# An antibody Fv against an HK97 gp10 family phage protein

The surface covered by the starting antibody was mostly loop, with an exposed tryptophan and methionine, charged residues on either side and the edges of nearby helices. It belonged to an HK97 gp10 family phage protein from bacteria. All structures and binding effects described here were predicted by computation, and none was measured.

Target sequence: MPKKQSIPPEIQAEVLKIVEEFNLKTFKAEQNPILTAIFGKTKRGFAARFKGKFLYLDRTDRGRPSEICRLTWNGKIDNWGFAIYRHSRNFYDPAEWMFPGAGYVNGTVEGAMKAGMEAYPM

Starting Fv: VH: QVQLVQSGAEVKKPGSSVKVSCKASGYNIGSYFNHWVRQAPGQGLEWIGVIRIFGLKTAYNQKFKGRATITADKSTSTAYMELSSLRSEDTAVYYCARGSPFGPRRGGAFDVWGQGTLVTVSS VL: QIQLTQSPSSLSASVGDRVTITCSASSSNNRFYWYQQKPGKAPKAWIYKISNLQSGVPSRFSGSGSGTDYTLTISSLQPEDFATYYCQQHYRNYTTFGGGTKVEIK

Co-folded model of the target and the binder:
Amino acid sequence: MPKKQSIPPEIQAEVLKIVEEFNLKTFKAEQNPILTAIFGKTKRGFAARFKGKFLYLDRTDRGRPSEICRLTWNGKIDNWGFAIYRHSRNFYDPAEWMFPGAGYVNGTVEGAMKAGMEAYPM
Amino acid sequence: QVQLVQSGAEVKKPGSSVKVSCKASGYNIGSYFNHWVRQAPGQGLEWIGVIRIFGLKTAYNQKFKGRATITADKSTSTAYMELSSLRSEDTAVYYCARGSPFGPRRGGAFDVWGQGTLVTVSS
Amino acid sequence: QIQLTQSPSSLSASVGDRVTITCSASSSNNRFYWYQQKPGKAPKAWIYKISNLQSGVPSRFSGSGSGTDYTLTISSLQPEDFATYYCQQHYRNYTTFGGGTKVEIK
């Protein structure tokens, strides 16, 4: 039974860097250094969660976490599987590919975050 | 500029197949959905199916599952719809149409249509 | 499978009349659209996402709806508005058109 299905720790660290860089780049115009120092990082960025072979990307909307998408590790940093979260059915649906932002899905973590922003604008 | 140009009219016998082409120009076909819609004489619009060119994902109206096949060739910017086991009730104008996957404000509308291809099925 | 019931199937009206076309869906979402088609021509996108007018569509047109019930309204019918109108709804990877409403001169 191959164990390489789980996301390696070094890949998890790389994903966290990608997510942090994306958040800083994408929400830079909305950041105020004084307000950030008082209130912390933007409430609109992505947060990564890892469970086995799955990477979950969530956003915060007014302090409430919101599920956006799930990525599936396939052994390469640029070949992630993608499933959009369906809030009406409370599950990640890898079979749904006709949604706003689908054109950004390209196997990368950055592409997944762009797709999620278009599918669930805040 | 942005347009979809379809292949010419066809006359077919029952039981045969037809393959209609749809050539895109003025945009990157890989960034869009390619839809197929037909309209029988004096009747309404009937959706056949869709291909998302990137990844070659397809979905079909249940009515046409097993008879319709939608394909695409990104190198020639051309999509195709093939309908097999033709019957007289398949006589219709067949359209291709572009659907955009971008932006929640504008995505999903069929904003560019081909000129239509008349397919006549008769003995 | 989405079912769209569009009504009426045809109507006759005079220039200046207020015209209302309805479409009932079997599923609720905001991926709902209207198209105008004139004889011998491909359909034109007319209203997107329930209530947004496509570019070039006159302001006498409006779209509304929520849940499963949707409406296209023409506040004061003009000669160029005589056409057939279709509703459409996307659901997951699928779409369906309504049966159409032909708007004719009375």
């Amino acid at each position: 039974m191959p164990k390489k299905q789980s996301i390696p720790p070094e890949i998890q660290a790389e994903v966290l860097k990608i997510v942090e860089e994306f958040n800083l780049k994408t929400f830079k115009a909305e950041q105020n250094p004084i307000l950030t120092a008082i209130f912390g990082k933007t409430k609109r960025g992505f947060a990564a969660r890892f469970k086995g072979k799955f990477l979950y990307l969530d956003r915060t909307d007014r302090g409430r976490p919101s599920e956006i998408c799930r990525l599936t590790w396939n052994g390469k940093i640029d070949n992630w599987g993608f499933a959009i979260y369906r809030h009406s059915r409370n599950f990640y649906d890898p079979a749904e590919w006709m949604f706003p932002g689908a054109g950004y899905v390209n196997g990368t973590v950055e592409g997944a975050m762009k797709a999620g922003m278009e599918a669930y604008p805040m | 500029q942005v347009q979809l140009v379809q292949s010419g009219a066809e006359v077919k016998k029952p039981g045969s197949s037809v393959k209609v082409s749809c050539k895109a120009s003025g945009y990157n076909i890989g960034s869009y959905f390619n839809h197929w819609v037909r309209q029988a004489p004096g009747q309404g619009l009937e959706w056949i199916g869709v291909i998302r060119i990137f990844g070659l994902k397809t979905a079909y109206n249940q009515k046409f599952k097993g008879r319709a096949t939608i394909t695409a060739d990104k190198s020639t910017s051309t999509a195709y719809m093939e309908l097999s086991s033709l019957r007289s009730e398949d006589t219709a104008v067949y359209y291709c149409a572009r659907g955009s996957p971008f932006g929640p404000r504008r995505g999903g509308a069929f904003d560019v249509w081909g000129q239509g291809t008349l397919v006549t099925v008769s003995s | 499978q989405i079912q769209l019931t569009q009504s009426p199937s045809s109507l006759s009206a005079s220039v200046g009349d207020r015209v209302t076309i309805t479409c009932s869906a079997s599923s609720s979402n905001n991926r709902f659209y209207w198209y105008q088609q004139k004889p011998g021509k491909a359909p034109k996108a007319w209203i997107y996402k329930i209530s947004n007018l496509q570019s070039g569509v006159p302001s006498r047109f409006s779209g509304s709806g929520s849940g499963t019930d949707y409406t296209l309204t023409i506040s004061s019918l003009q000669p160029e508005d005589f056409a057939t109108y279709y509703c459409q709804q996307h659901y997951r990877n699928y779409t369906t058109f309504g049966g159409g409403t032909k708007v004719e001169i009375k």

Antibody residues are marked heavy or light and numbered sequentially along each chain; unmarked residues belong to the target. Each mutant was built from and compared with the reference, the best design up to that point.

## Light N93K and light Y94R

Light N93, in CDR-L3, hydrogen-bonded to the backbone of A95, W97 and M98, while light Y94 only grazed M98. Replacing both was predicted to weaken binding greatly, and the mutant was dropped. It could not be placed reliably on the target. Lysine probably could not reproduce the short amide's hydrogen bonds, although the arginine may also have contributed.

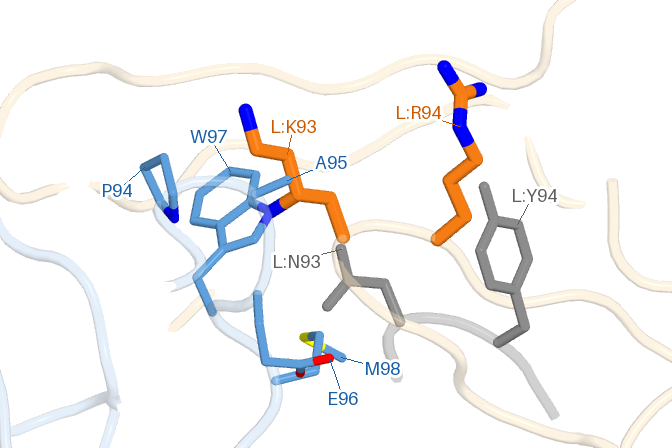
Light N93K and light Y94R near target residues P94 to M98, with old side chains gray, new ones orange and the target blue. The close-ups each come from a single predicted structure, whose polar contacts are dashed; the text counts only contacts that most of the models share.

## Heavy V50A

Heavy V50, in CDR-H2, rested against W97 and M98. Alanine left predicted binding essentially unchanged and was not adopted. The shorter side chain hardly reached either residue, suggesting that the valine's contact contributed little.

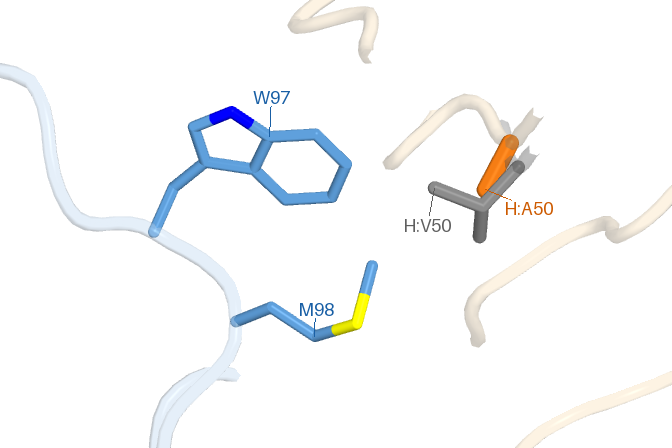
Heavy V50A beside target W97 and M98.

## Heavy F33L and light N93H

Heavy F33, in CDR-H1, lay against W97 and M98, whose backbone light N93 engaged. Much weaker binding was predicted for this pair, which was discarded. No dependable complex emerged. Loss of the aromatic packing, the amide's hydrogen bonds or both could have been responsible.

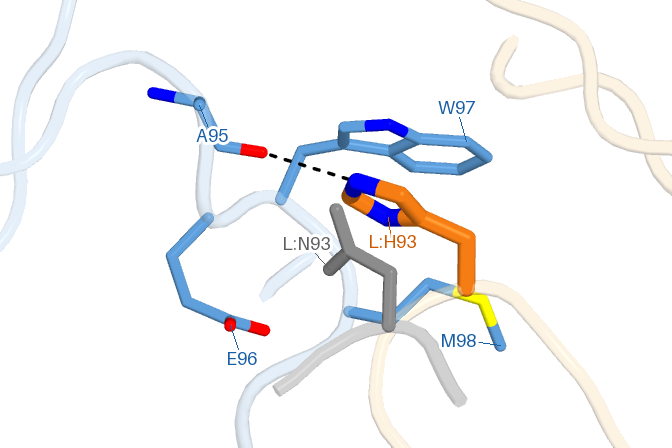
Light N93H beside target A95, E96, W97 and M98.

## Heavy G99M and light R31W

Heavy G99, in CDR-H3, had no consistent target contact, and light R31, in CDR-L1, hydrogen-bonded to the M98 backbone. Together the replacements were predicted to strengthen binding, and the mutant became the reference.

Heavy M99 reached M98. Light W31 settled among R86, F99, P100, A119 and Y120, hydrogen-bonding to the A119 backbone, while light K49 gained contacts with P100 and E118. Burial of more nonpolar surface probably helped, though neither replacement was tested alone.

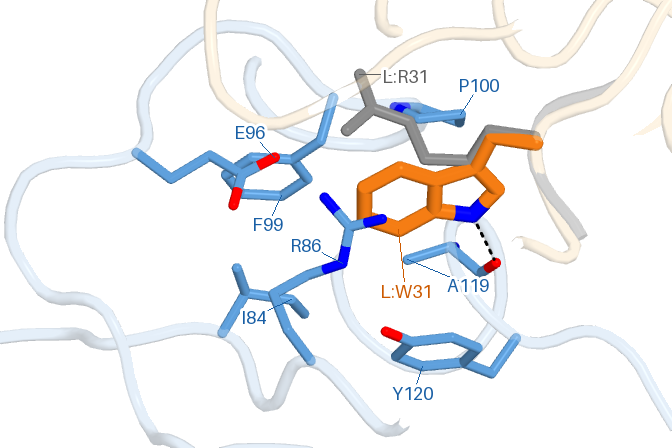
Light R31W among target R86, F99, P100, A119 and Y120, with the old binder laid onto the new pose.

## Light S27Y

Light S27, in CDR-L1, brushed S88. Tyrosine was predicted to weaken binding, so serine stayed. The ring found no lasting partner, and contacts of light W31 with F99 and light Y91 with R89 disappeared. Its bulk may have shifted the neighboring loops.

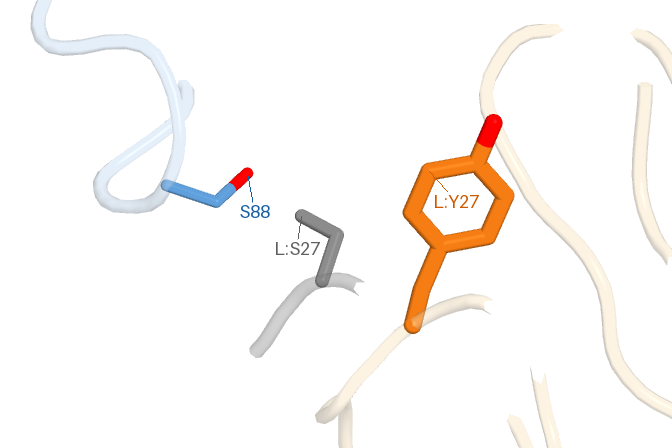
Light S27Y near target S88.

## Heavy F33R and heavy G107L

Heavy F33 now touched A102 as well as W97 and M98, and heavy G107, in CDR-H3, skimmed P100 and E118. This combination was predicted to weaken binding severely and was rejected. Its position on the target was uncertain. A charge in a nonpolar contact could have been costly, as could a leucine where glycine had needed little room.

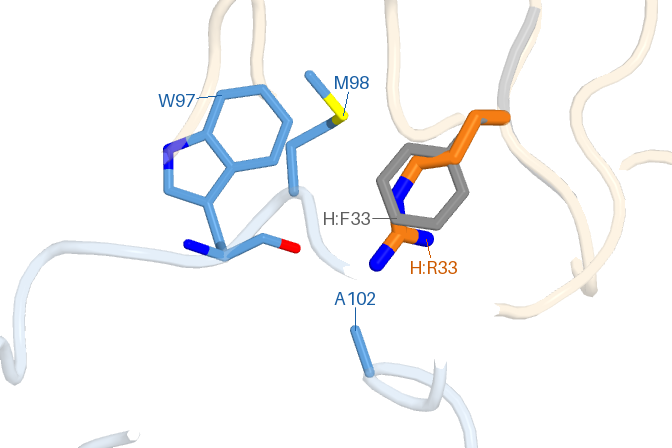
Heavy F33R near target W97, M98 and A102, with the mutant laid onto the earlier design's pose.

## Heavy P101Q and heavy F102Y

In CDR-H3, heavy P101 touched G103 and shared a backbone hydrogen bond with G101, while heavy F102 covered G103 and Y104. Predicted binding strengthened, and both replacements entered the reference.

Heavy Q101 kept the bond to G101 and added hydrogen bonds to the backbone of A102 and G103. Heavy Y102 preserved the ring's contacts, though light Y91 parted from R89. Glutamine can donate hydrogen bonds and proline cannot, which offered a plausible explanation, but the tyrosine's share was unknown.

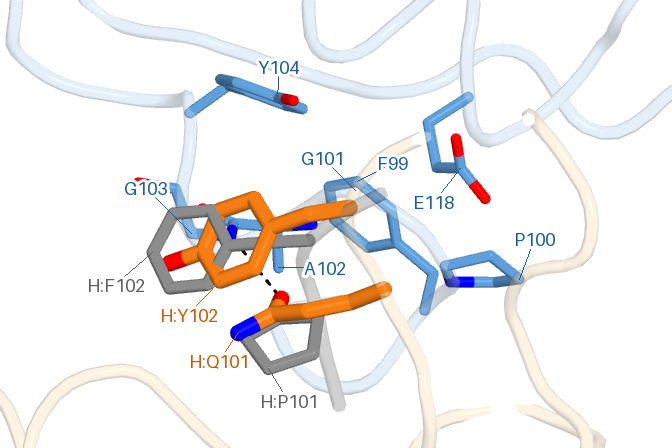
Heavy P101Q and heavy F102Y beside target G101, A102, G103 and Y104.

## Heavy G108N and light W31M

Heavy G108, in CDR-H3, made marginal contact with P100, and light W31 occupied the patch formed by R86, F99, P100, A119 and Y120. The mutant was predicted to bind more weakly and was set aside. Both new side chains met P100, but light M31 lost the tryptophan's other contacts, including its hydrogen bond. Removing the broad indole was the likelier cause, although heavy-chain contacts also shifted.

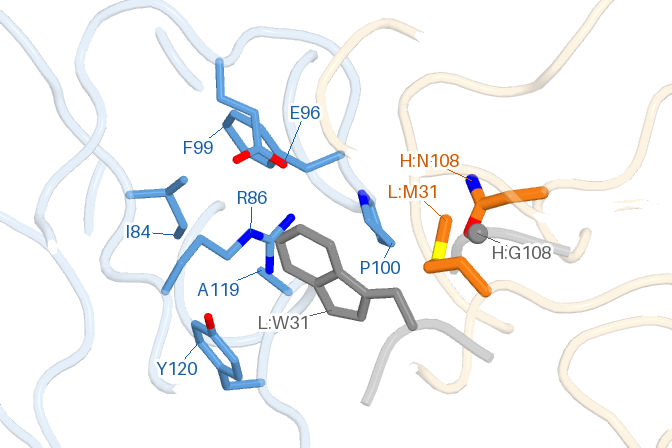
Light W31M and heavy G108N with target R86, F99, P100, A119 and Y120.

## Heavy G107E

In the reference, the backbone of heavy G107 hydrogen-bonded to E118. Glutamate was predicted to weaken binding sharply, and glycine was retained. The new carboxylate lay close to that of E118, and heavy Q101 lost its bonds to A102 and G103. Charge repulsion was a likely cause. Crowding may have added to it, which would also fit the earlier mutant carrying leucine here.

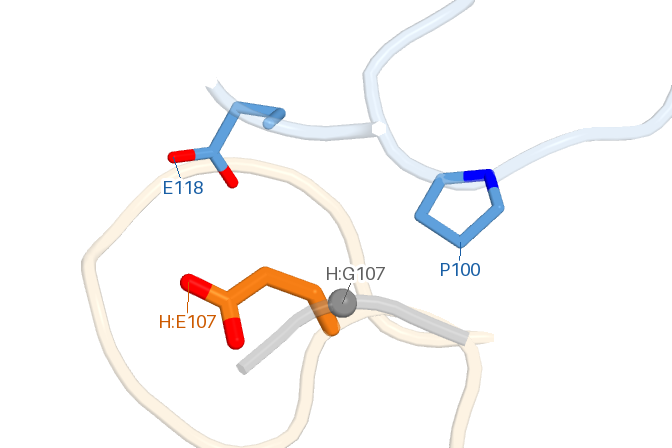
Heavy G107E beside target P100 and E118.

## Heavy K57V and light R92S

Heavy K57, in CDR-H2, leaned on W97. Light R92, in CDR-L3, formed a salt bridge with D93 while lying against the similarly charged R89. A large loss of binding was predicted, so the reference stood. Heavy V57 still met W97, but light S92 only grazed E96 and M98. The missing salt bridge was the leading explanation, though the replacements were not separated.

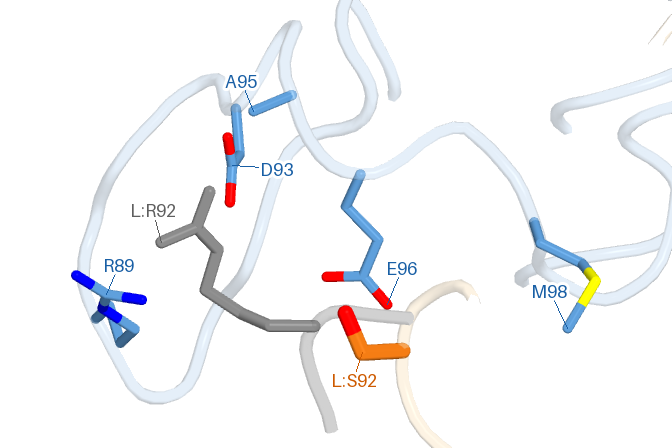
Light R92S with target R89, D93, E96 and M98.

## Light W31I and light N93T

Light W31 filled the patch around P100 and Y120, and light N93 held the backbone of A95, W97 and M98. These replacements were predicted to weaken binding greatly, and neither was kept. No trustworthy arrangement of the complex was found. Isoleucine lacks the indole's flat face and threonine the amide's reach, so either might have been responsible.

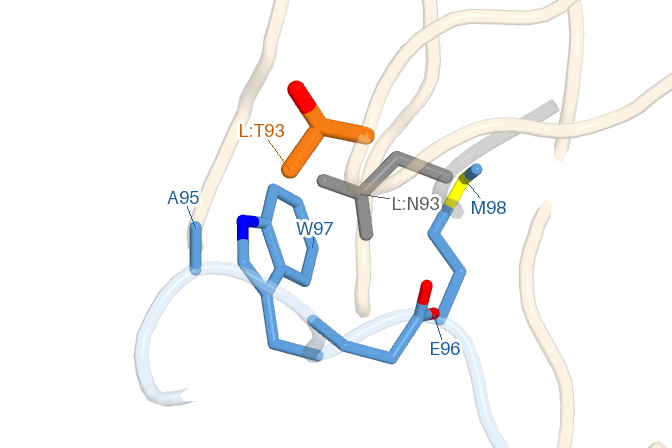
Light N93T beside target A95, E96, W97 and M98.

## Light N30D

Light N30, in CDR-L1, had no stable partner on the target. Aspartate was predicted to strengthen binding and was carried into the reference.

Light D30 formed a salt bridge with R86 and hydrogen bonds to the S88 side chain and the backbone of H87 and S88. Nearby, light S27 and light S28 gained hydrogen bonds to R89, and the light H90 backbone gained one to R86. Because aspartate and asparagine are nearly the same size, the gain probably came from a negative charge drawing CDR-L1 toward this basic loop.

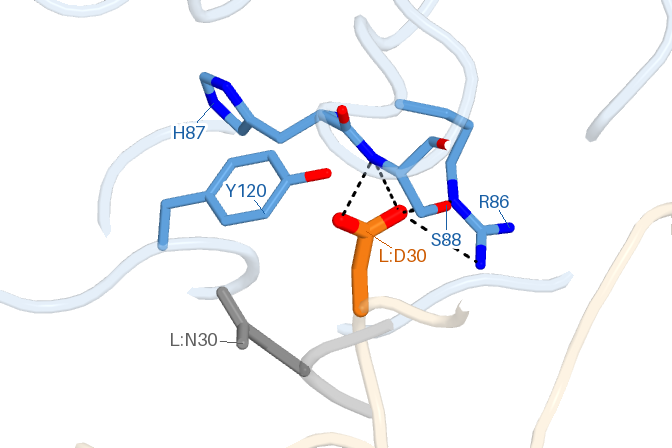
Light N30D with target R86, H87, S88 and Y120.

## Light N29V

The adjacent light N29 touched R86 and S88 only faintly. With valine, predicted binding weakened, and the replacement was dropped. Light V29 still skimmed S88, but light W31 and light H90 lost their contacts with R86. The branched side chain may have altered the shape of CDR-L1.

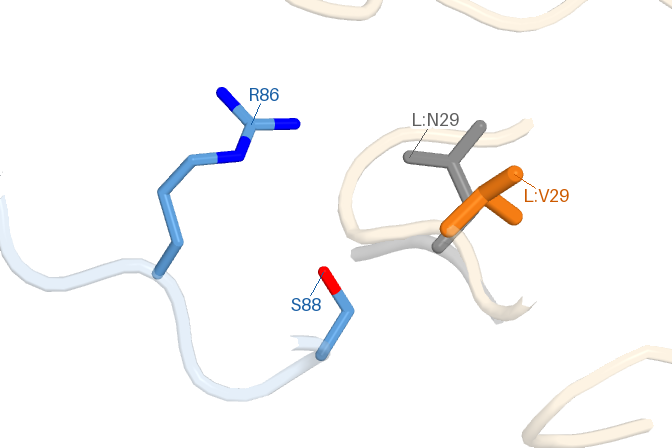
Light N29V near target R86 and S88.

## Heavy R52W and light H90Y

Heavy R52, in CDR-H2, lay against W97, and light H90, in CDR-L3, bonded to R86 through its backbone. The pair made no appreciable difference to predicted binding and was not retained. Both contacts survived and light Y90 reached M98, but heavy F54 lost A102 and G103, and light K49 lost P100. Gains and losses may have canceled.

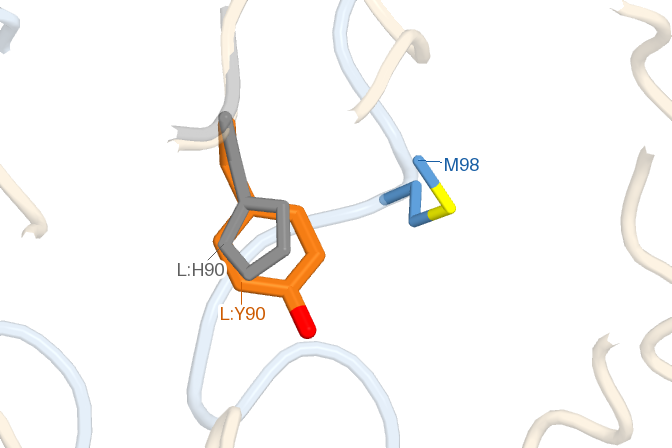
Light H90Y beside target M98.

## Light Y91E

Light Y91, in CDR-L3, rested against R86 and R89 and hydrogen-bonded to the latter. Predicted binding stayed about level with glutamate, so tyrosine remained. Light E91 formed salt bridges with both arginines, while light H90 lost its bond to R86. The new attractions perhaps only repaid the lost packing and the cost of stripping water from a carboxylate.

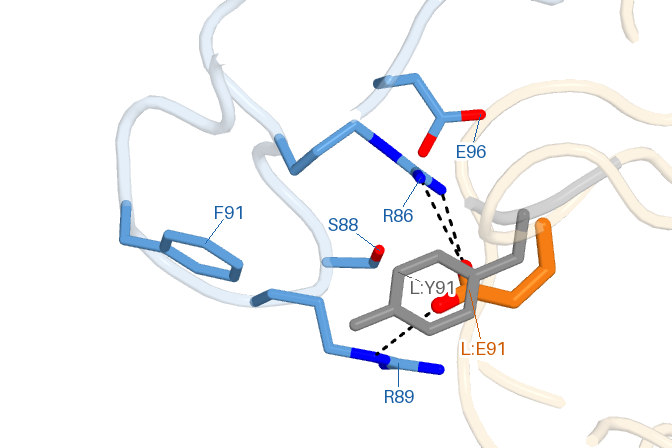
Light Y91E with target R86, S88 and R89.

## Heavy G103F

Heavy G103, in CDR-H3, lay just within reach of E118. Phenylalanine was predicted to be roughly neutral for binding, and the reference was unchanged. Contact with E118 remained marginal, suggesting that the ring found little surface to bury.

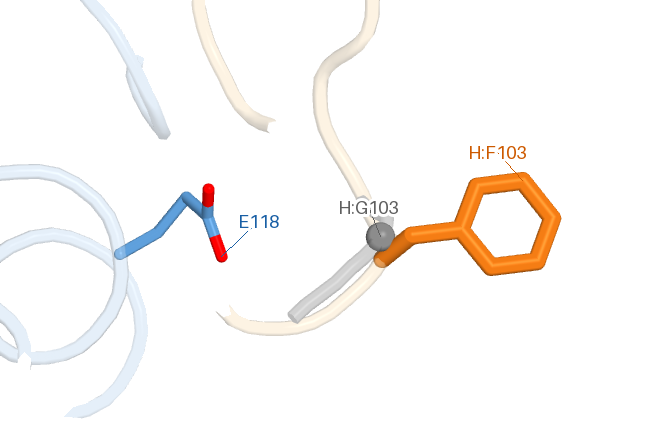
Heavy G103F near target E118.

## The final design and what the target favored

The best design was the reference established by light N30D, which also carried light R31W, heavy G99M, heavy P101Q and heavy F102Y. It was predicted to bind far more strongly than the starting Fv, and its interface was modeled with confidence.

Final Fv: VH: QVQLVQSGAEVKKPGSSVKVSCKASGYNIGSYFNHWVRQAPGQGLEWIGVIRIFGLKTAYNQKFKGRATITADKSTSTAYMELSSLRSEDTAVYYCARMSQYGPRRGGAFDVWGQGTLVTVSS VL: QIQLTQSPSSLSASVGDRVTITCSASSSNDWFYWYQQKPGKAPKAWIYKISNLQSGVPSRFSGSGSGTDYTLTISSLQPEDFATYYCQQHYRNYTTFGGGTKVEIK

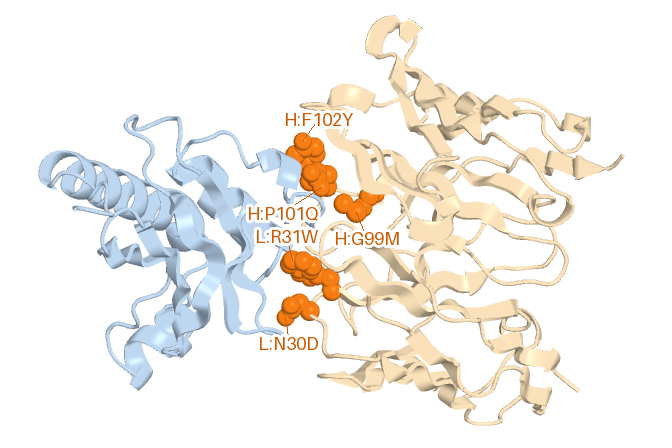
The final complex, with the target pale blue, the binder pale orange and side chains that differ from the start as orange spheres.

The predictions favored surrounding W97 and M98 with nonpolar side chains, such as heavy F33 and heavy M99, while a short amide at light 93 bonded to the target backbone. They also favored a broad indole at light 31 against P100 and Y120, and glutamine and tyrosine at heavy 101 and 102 along G101 to Y104, although the glutamine's hydrogen bonds did not persist in the final model. All these preferences were inferred from paired replacements.

The preferred charge depended on location: an acid at light 30 facing R86, probably a base at light 92 facing D93, and glycine at heavy 107 beside E118. The predictions argued against an acid at heavy 107, against replacing heavy F33, light W31 or light N93, and against tyrosine at light 27 or valine at light 29, where even residues making little contact appeared to matter to their neighbors.